Mutations in a minibinder against a Treponema GIY-YIG protein

The target was a GIY-YIG domain-containing protein from Treponema succinifaciens, possibly just one domain of it. The site lay along a helix and took in nearby strands, loops and part of another helix. All structures and effects on binding described here were computer predictions, not measurements.

Target sequence: MKYFMVTAKCGHVGNNNYYKGTLFFKANNGKEAARLARERPRVKHDQKDAILSVTEINSIIFEAGRELNHKIHYYTCETVQEQRMYMAEIADNIFVEDWVSEESKKYAKKHSLRNAYNMDPAYESYKNRKYVDYYAA

Starting binder, a helical minibinder of 66 residues: QSEIEKLFQEAIDIISNPGPSEEDLKRAEELLDKIKKYIASSSSSSRLASLQDFLQTVIKILKKQQ

The two are predicted to dock like this:
């Protein structure tokens, strides 16, 4: 039994965006660790490139990583409204998907990420419905 | 940002050794002090705060094993 750190594309952070999440698993090998990561509810399991990296680590890094993840509200929130209040925690690790055109990337980032960061009231109605739909599914 | 990633990699390197030692704990504590000074002298970011929390957690675990 070995320990792995997996970085993966995680959802619920806006259309055409992903959160680059760092997850920690016990597994027999890297392929198993990647499979376990894809089984997590928030990982974009339908994308071939959802798993960005797999790194073998020791038990100390594994324990520290899991303890840290329990403090990140993205992983512990029960509602979209709670997640909305804490989007700043992960903001530096939210990216636009590579397939989005340059012009569409500017538009999507302006309207989804910037509004989410600032909790703009004009964004609130759309944001609440979208996060609730993802979270409830 | 490159500096933040170097600090994070240094923390991983300290812990990646086979079994932690008293030297590894001292190195981790020195690195945490370096990070705190860097945060105090510059604009903070969520990544820098996360790195500080990560290293504090590592030190907590290493102390339990002493």
């Amino acid at each position: 039994m070995k320990y792995f750190m997996v970085t993966a594309k995680c959802g619920h952070v806006g259309n055409n965006n992903y959160y680059k999440g760092t997850l920690f698993f016990k597994a027999n090998n890297g392929k198993e660790a990647a499979r376990l990561a894809r089984e997590r509810p928030r990982v974009k399991h339908d994308q071939k490139d959802a798993i960005l990296s797999v790194t073998e680590i020791n038990s100390i890094i594994f324990e520290a990583g899991r303890e840290l993840n329990h403090k990140i509200h993205y992983y512990t929130c029960e509602t979209v409204q709670e997640q909305r209040m804490y989007m700043a925690e992960i903001a530096d690790n939210i990216f636009v998907e590579d397939w989005v055109s340059e012009e569409s990337k500017k538009y999507a980032k302006k309207h989804s990420l910037r509004n989410a960061y600032n909790m703009d009231p004009a964004y609130e109605s759309y944001k609440n419905r979208k996060y609730v739909d993802y979270y409830a599914a | 940002q490159s500096e933040i990633e170097k600090l994070f990699q240094e923390a991983i390197d300290i812990i990646s050794n086979p079994g932690p030692s008293e030297e590894d704990l001292k190195r981790a504590e020195e690195l945490l002090d370096k990070i705190k000074k860097y945060i105090a002298s510059s604009s903070s970011s969520s990544r820098l705060a996360s790195l500080q929390d990560f290293l504090q957690t590592v030190i907590k675990i290493l102390k339990k094993q002493q």

Each mutant was made from the best binder so far, called the working design, and compared with it. The first carried D53Q, in binder helix 3. D53 had no assignable contacts, because the starting binder could not be placed reliably on the target. Predicted affinity was about the same. The mutant had no clear placement either, and D53 stayed.

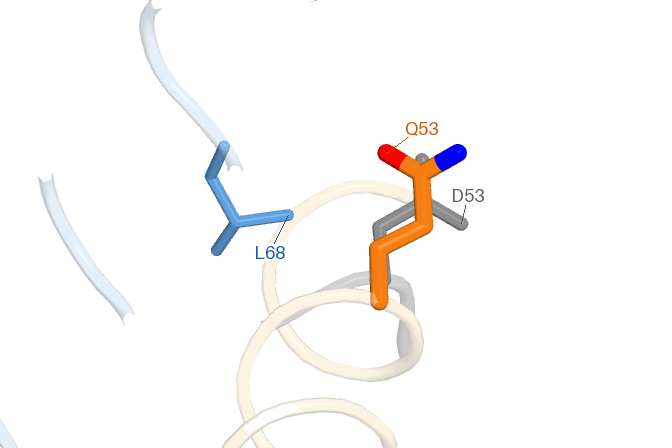
D53Q near target L68, with the old side chain in gray, the new one in orange and the target residue in blue. Each close-up shows one of several predicted models, with close polar atoms joined by dashes; the text goes by what most predictions agree on, which may be fewer bonds.

I15N changed a loop residue of the same unplaced binder. This mutant was more likely to bind, by the model, and became the working design. It took up a defined position, with N15 resting against target N58 and making a backbone hydrogen bond to it. A small polar side chain probably suited this spot better than a hydrophobic one.

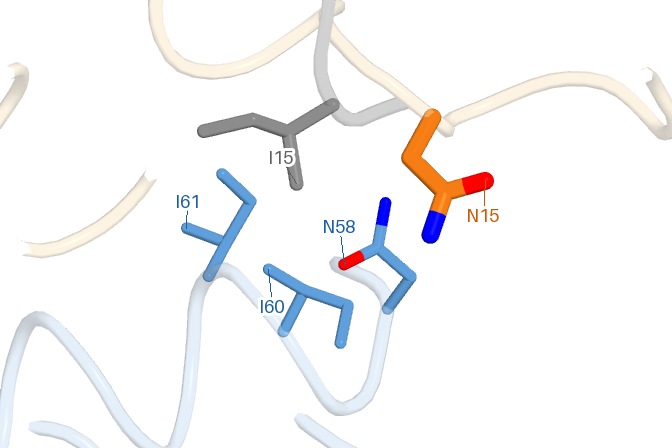
I15N with target N58, I60 and I61.

Q65R replaced a glutamine at the end of binder helix 3 that only grazed target I60. Predicted affinity was lower, and the mutation was dropped. The binder's placement became uncertain, which so slight a contact did not readily explain.

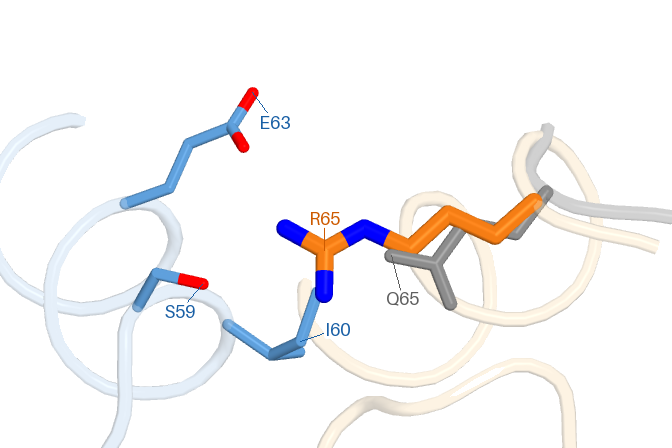
Q65R laid onto the earlier pose, with target S59, I60 and E63.

Binder R47, early in helix 3, lay against target D92 and N93. R47K was predicted to be very harmful and was not kept. No reliable complex remained, although the charge was preserved. At this stage the interface may have depended on arginine's longer reach or broad, flat tip.

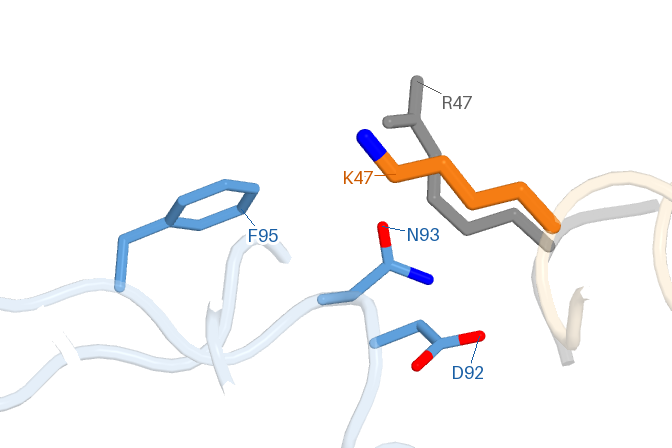
R47K overlaid on the earlier pose, with target D92, N93 and F95.

I12V shortened a side chain in binder helix 1 that touched target M5. The mutant was far less likely to bind, by the model, and I12 stayed. Its position on the target was unresolved, perhaps because valine was too short to maintain the hydrophobic contact.

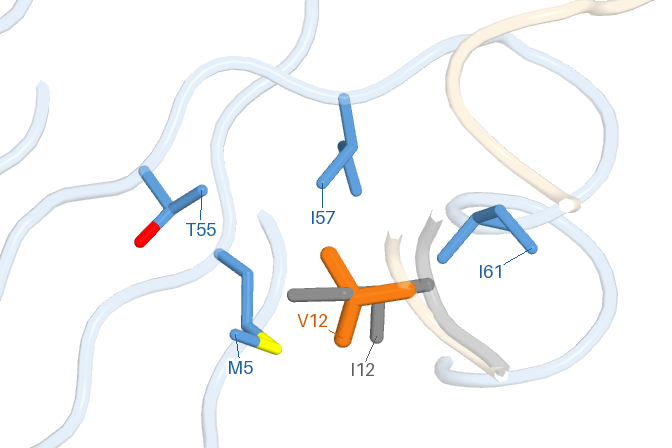
I12V laid onto the earlier pose, with target M5, T55, I57 and I61.

One turn away, binder F8 also leaned on target M5. With F8V, predicted affinity was much lower, so F8 was retained. The mutant had no dependable placement, and valine probably could not replace the broad surface that the ring offered to the methionine.

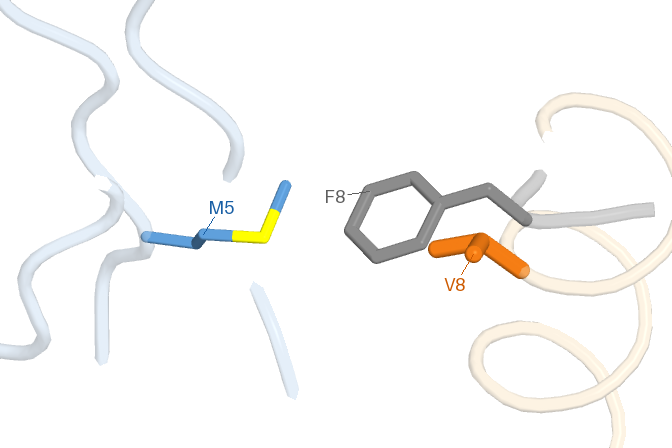
F8V overlaid on the earlier pose, with target M5.

D53T returned to binder D53, which now rested on target L68. The mutation was predicted to be very harmful and was discarded. The binder no longer settled on the target. Threonine branches close to the backbone and tends to weaken helices, which may have mattered here.

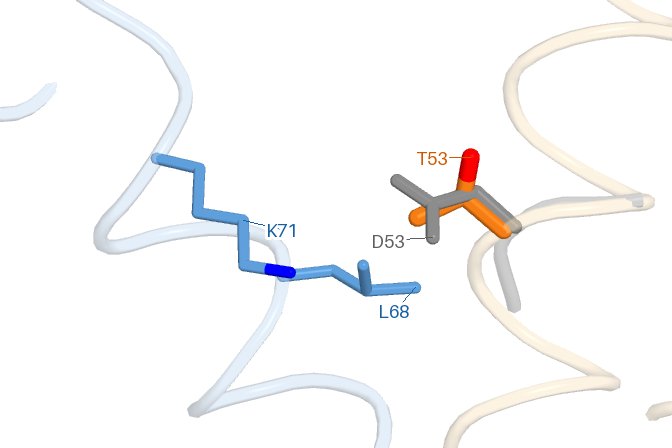
D53T laid onto the earlier pose, with target L68 and K71.

N15M, F54M and T57L were made together. Binder N15 had touched target N58, while in helix 3, F54 had covered target I61, A64 and L68, and T57 had met target A64 and E67. The mutant was less likely to bind, by the model, and was set aside. It gave no trustworthy contacts, and the loss could not be assigned to any one mutation.

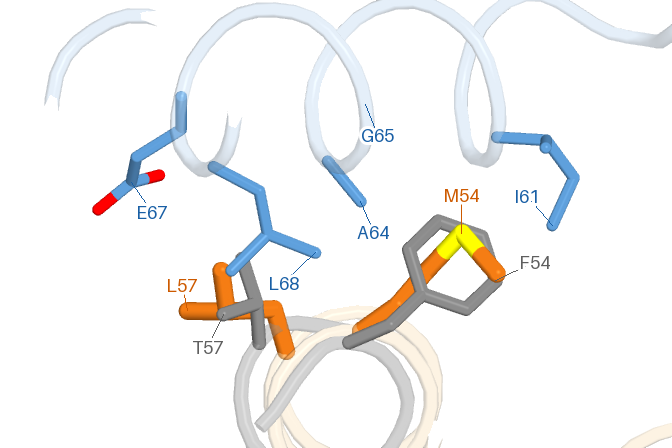
F54M and T57L with target I61, A64, G65, E67 and L68.

T57V swapped a hydroxyl for a methyl on the binder residue facing target A64 and E67. Predicted affinity was far lower, and T57 stayed. The mutant could not be placed with confidence. Since the two side chains have nearly the same shape, threonine's polarity probably mattered beside the charged glutamate.

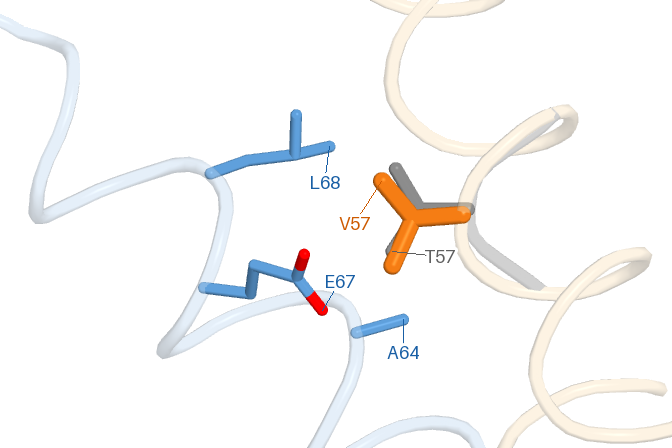
T57V overlaid on the earlier pose, with target A64, E67 and L68.

R47E, A49V and S50Y were combined in binder helix 3. R47 had lain against target D92 and N93, A49 had no lasting contact, and S50 had only brushed target L68. Predicted affinity was much higher, and all three mutations entered the working design.

Binder Y50 lay across target L68 and I72 and hydrogen-bonded to target N69. E47 only skimmed target K20 and N93, and V49 had no steady partner. Elsewhere, binder I12 gained contact with target I57 and I61, while binder N15 stopped resting against target N58. Tyrosine, with a ring for the hydrophobic side chains and a hydroxyl for hydrogen bonding, was a plausible source of the gain, but it was not tested alone.

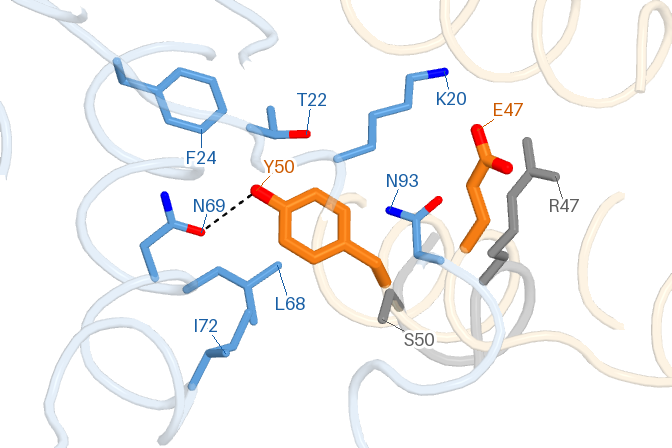
S50Y and R47E with target K20, T22, F24, L68, N69, I72 and N93.

E47R restored arginine where the binder's glutamate lightly touched target K20 and N93. The reversal was predicted to be harmless but brought no gain, so E47 stayed. R47 formed a hydrogen bond to target T22. That opposite charges fared alike suggested that this interface depended little on the charge at position 47.

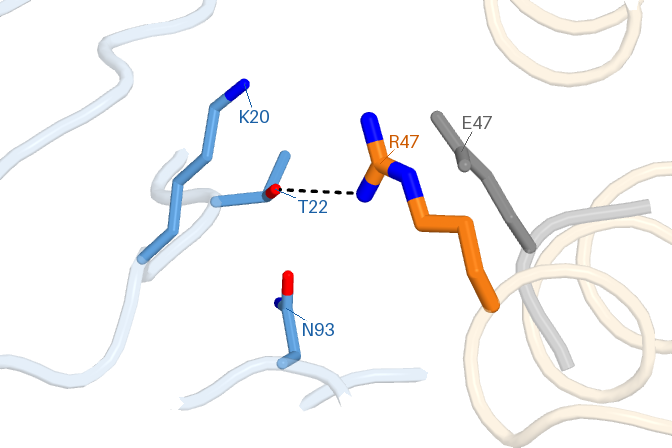
E47R with target K20, T22 and N93.

P18G replaced a binder loop proline that had no steady contact with the target. It was predicted to be helpful and was carried forward. G18 made no steady contact either, so the contacts did not explain the gain. A more flexible loop may have let neighbouring residues settle more easily.

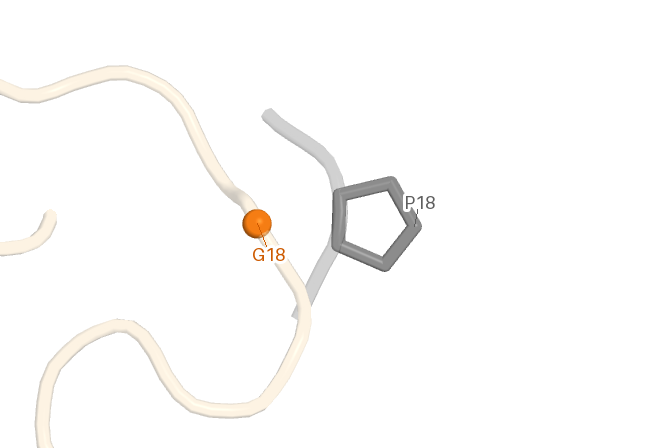
P18G, with no target residue close enough to be drawn.

E5K and A11Q, in binder helix 1, came with F54L. E5 had no regular partner, A11 grazed target I61, and F54 sat among target F24, I61, A64, G65 and L68. By the model, this mutant was far less likely to bind, and it was dropped.

Neither K5 nor Q11 held a contact, and L54 reached only target F24 and A64. Binder F8 and I12 came away from target M5, and binder I14 lost its backbone hydrogen bond to target N58. Binder S46 and E47 gained contacts with target D92 and K20, respectively. The helix 1 side seemed to have lifted, though this mutant could not show which mutation was responsible.

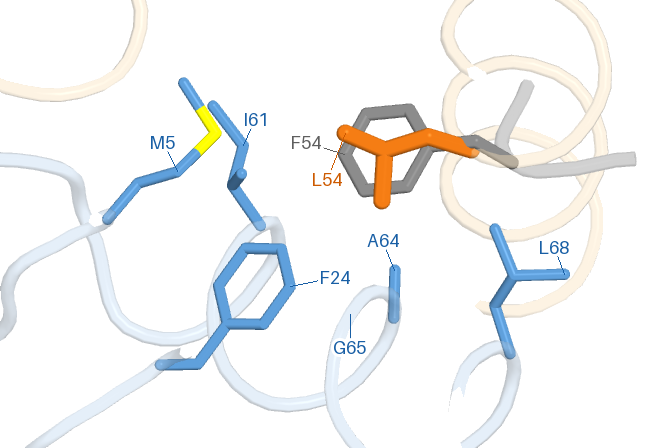
F54L with target M5, F24, I61, A64, G65 and L68.

S44P altered a binder loop serine at the fringe of target D92. Predicted affinity was essentially unchanged, and S44 stayed. Proline made the same faint contact, suggesting that the loop tolerated a stiffer residue here.

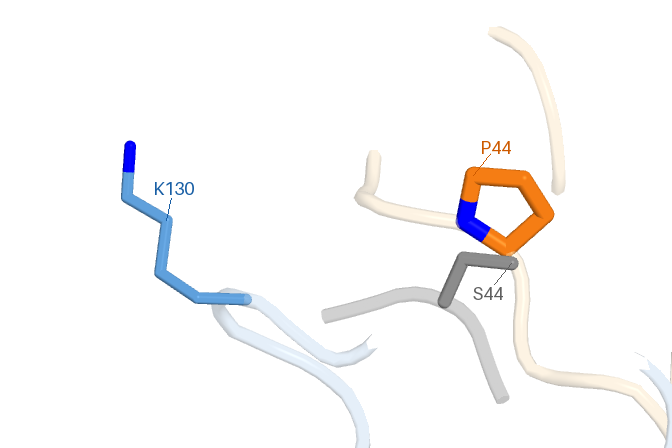
S44P with target K130.

S46T added a methyl near the start of binder helix 3, where serine hydrogen-bonded to target D92 through both backbone and side chain. The mutation was predicted to be harmful and was not adopted. T46 kept those bonds, added one to the backbone of target D92 and pressed against that residue. The contacts did not account for the loss, though the branched side chain may have strained the local geometry.

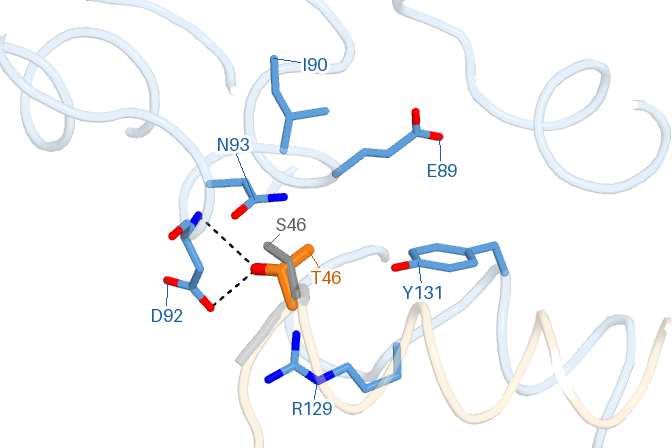
S46T with target E89, I90, D92, N93, R129 and Y131.

Another mutant combined N15M, S44P and K60R. Binder N15 now rested on target I60, S44 brushed target D92, and K60, in helix 3, formed a salt bridge with target E67. Predicted affinity was much lower, leaving the working design unchanged.

R60 kept the salt bridge, and P44 had no steady contact. M15 spread over target N58, I60 and I61 and made a backbone hydrogen bond to N58, while binder P20 reached target I60. However, binder I12 left target I61, and binder I14 lost its backbone bond to target N58. This rearrangement seemed the likeliest cause, since S44P alone had been tolerated.

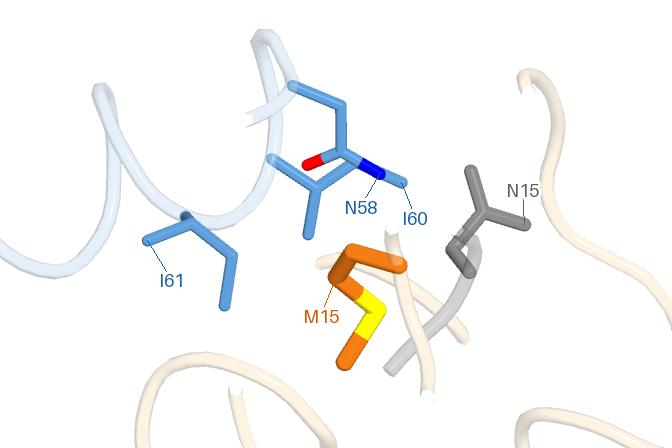
N15M with target N58, I60 and I61.

N15M was then made alone, again replacing the asparagine against target I60. It was predicted to be very harmful, and N15 stayed. M15 touched target I61 and made a backbone hydrogen bond to target N58, and binder S46 gained packing against target D92. The same contacts of binder I12 and I14 disappeared. Methionine was thus sufficient for a large predicted loss, probably because it shifted the loop and displaced I12.

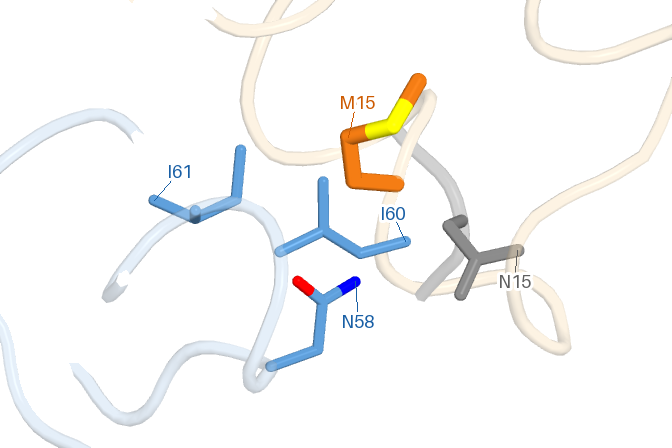
N15M alone, with target N58, I60 and I61.

F54L by itself removed the binder ring that lay among target F24, I61, A64, G65 and L68. The mutant was about as likely to bind, by the model, and F54 was retained. L54 touched only target A64, and binder I61 took over from binder L62 against target I60. A smaller hydrophobic residue apparently sufficed, so the earlier loss with E5K and A11Q probably came from one or both of those mutations, or from their combination with F54L.

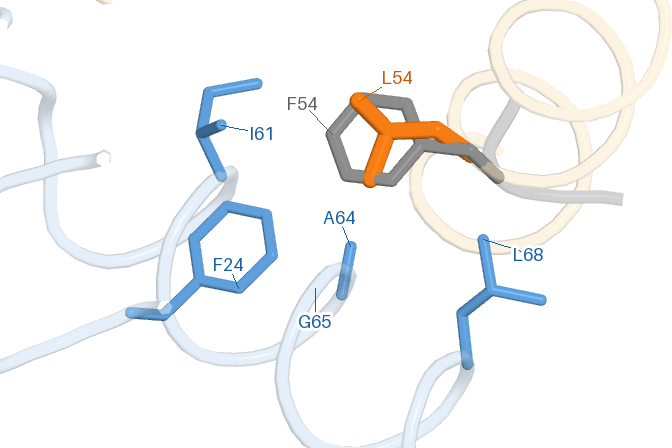
F54L alone, with target F24, I61, A64, G65 and L68.

The best design overall carried I15N, P18G, R47E, A49V and S50Y. Its predicted affinity was far higher than that of the starting binder, and its interface was modelled with confidence.

Final sequence: QSEIEKLFQEAIDINSNGGPSEEDLKRAEELLDKIKKYIASSSSSSELVYLQDFLQTVIKILKKQQ

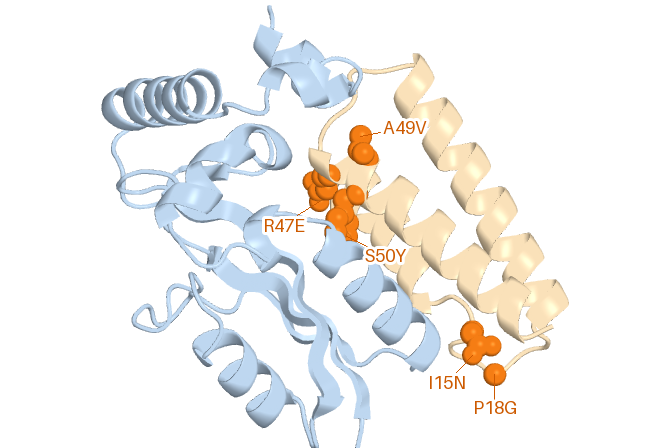
The final complex, with the target in pale blue, the binder in pale orange and side chains that differ from the start as orange spheres.

Taken together, the predictions favored a binder that laid helix 3 along the target helix spanning I60 to N69. On the binder, this meant a hydrophobic residue at 54, either phenylalanine or leucine, flanked by D53 and a small polar T57, with I61 and L62 extending the packing. The best design also had Y50 against target L68, N69 and I72, K60 paired with target E67, and S46 hydrogen-bonded to target D92.

On the binder's helix 1 side, the predictions favored the large hydrophobic F8 and I12 over target M5, asparagine at 15 with the I14 backbone free to bond to target N58, and glycine at 18. Binder position 47 accepted glutamate or arginine once V49 and Y50 were present. In the designs where they were tried, the predictions disfavored valine at binder positions 8, 12 and 57, threonine at 46 and 53, lysine at 47, arginine at 65, and hydrophobic isoleucine or methionine at 15.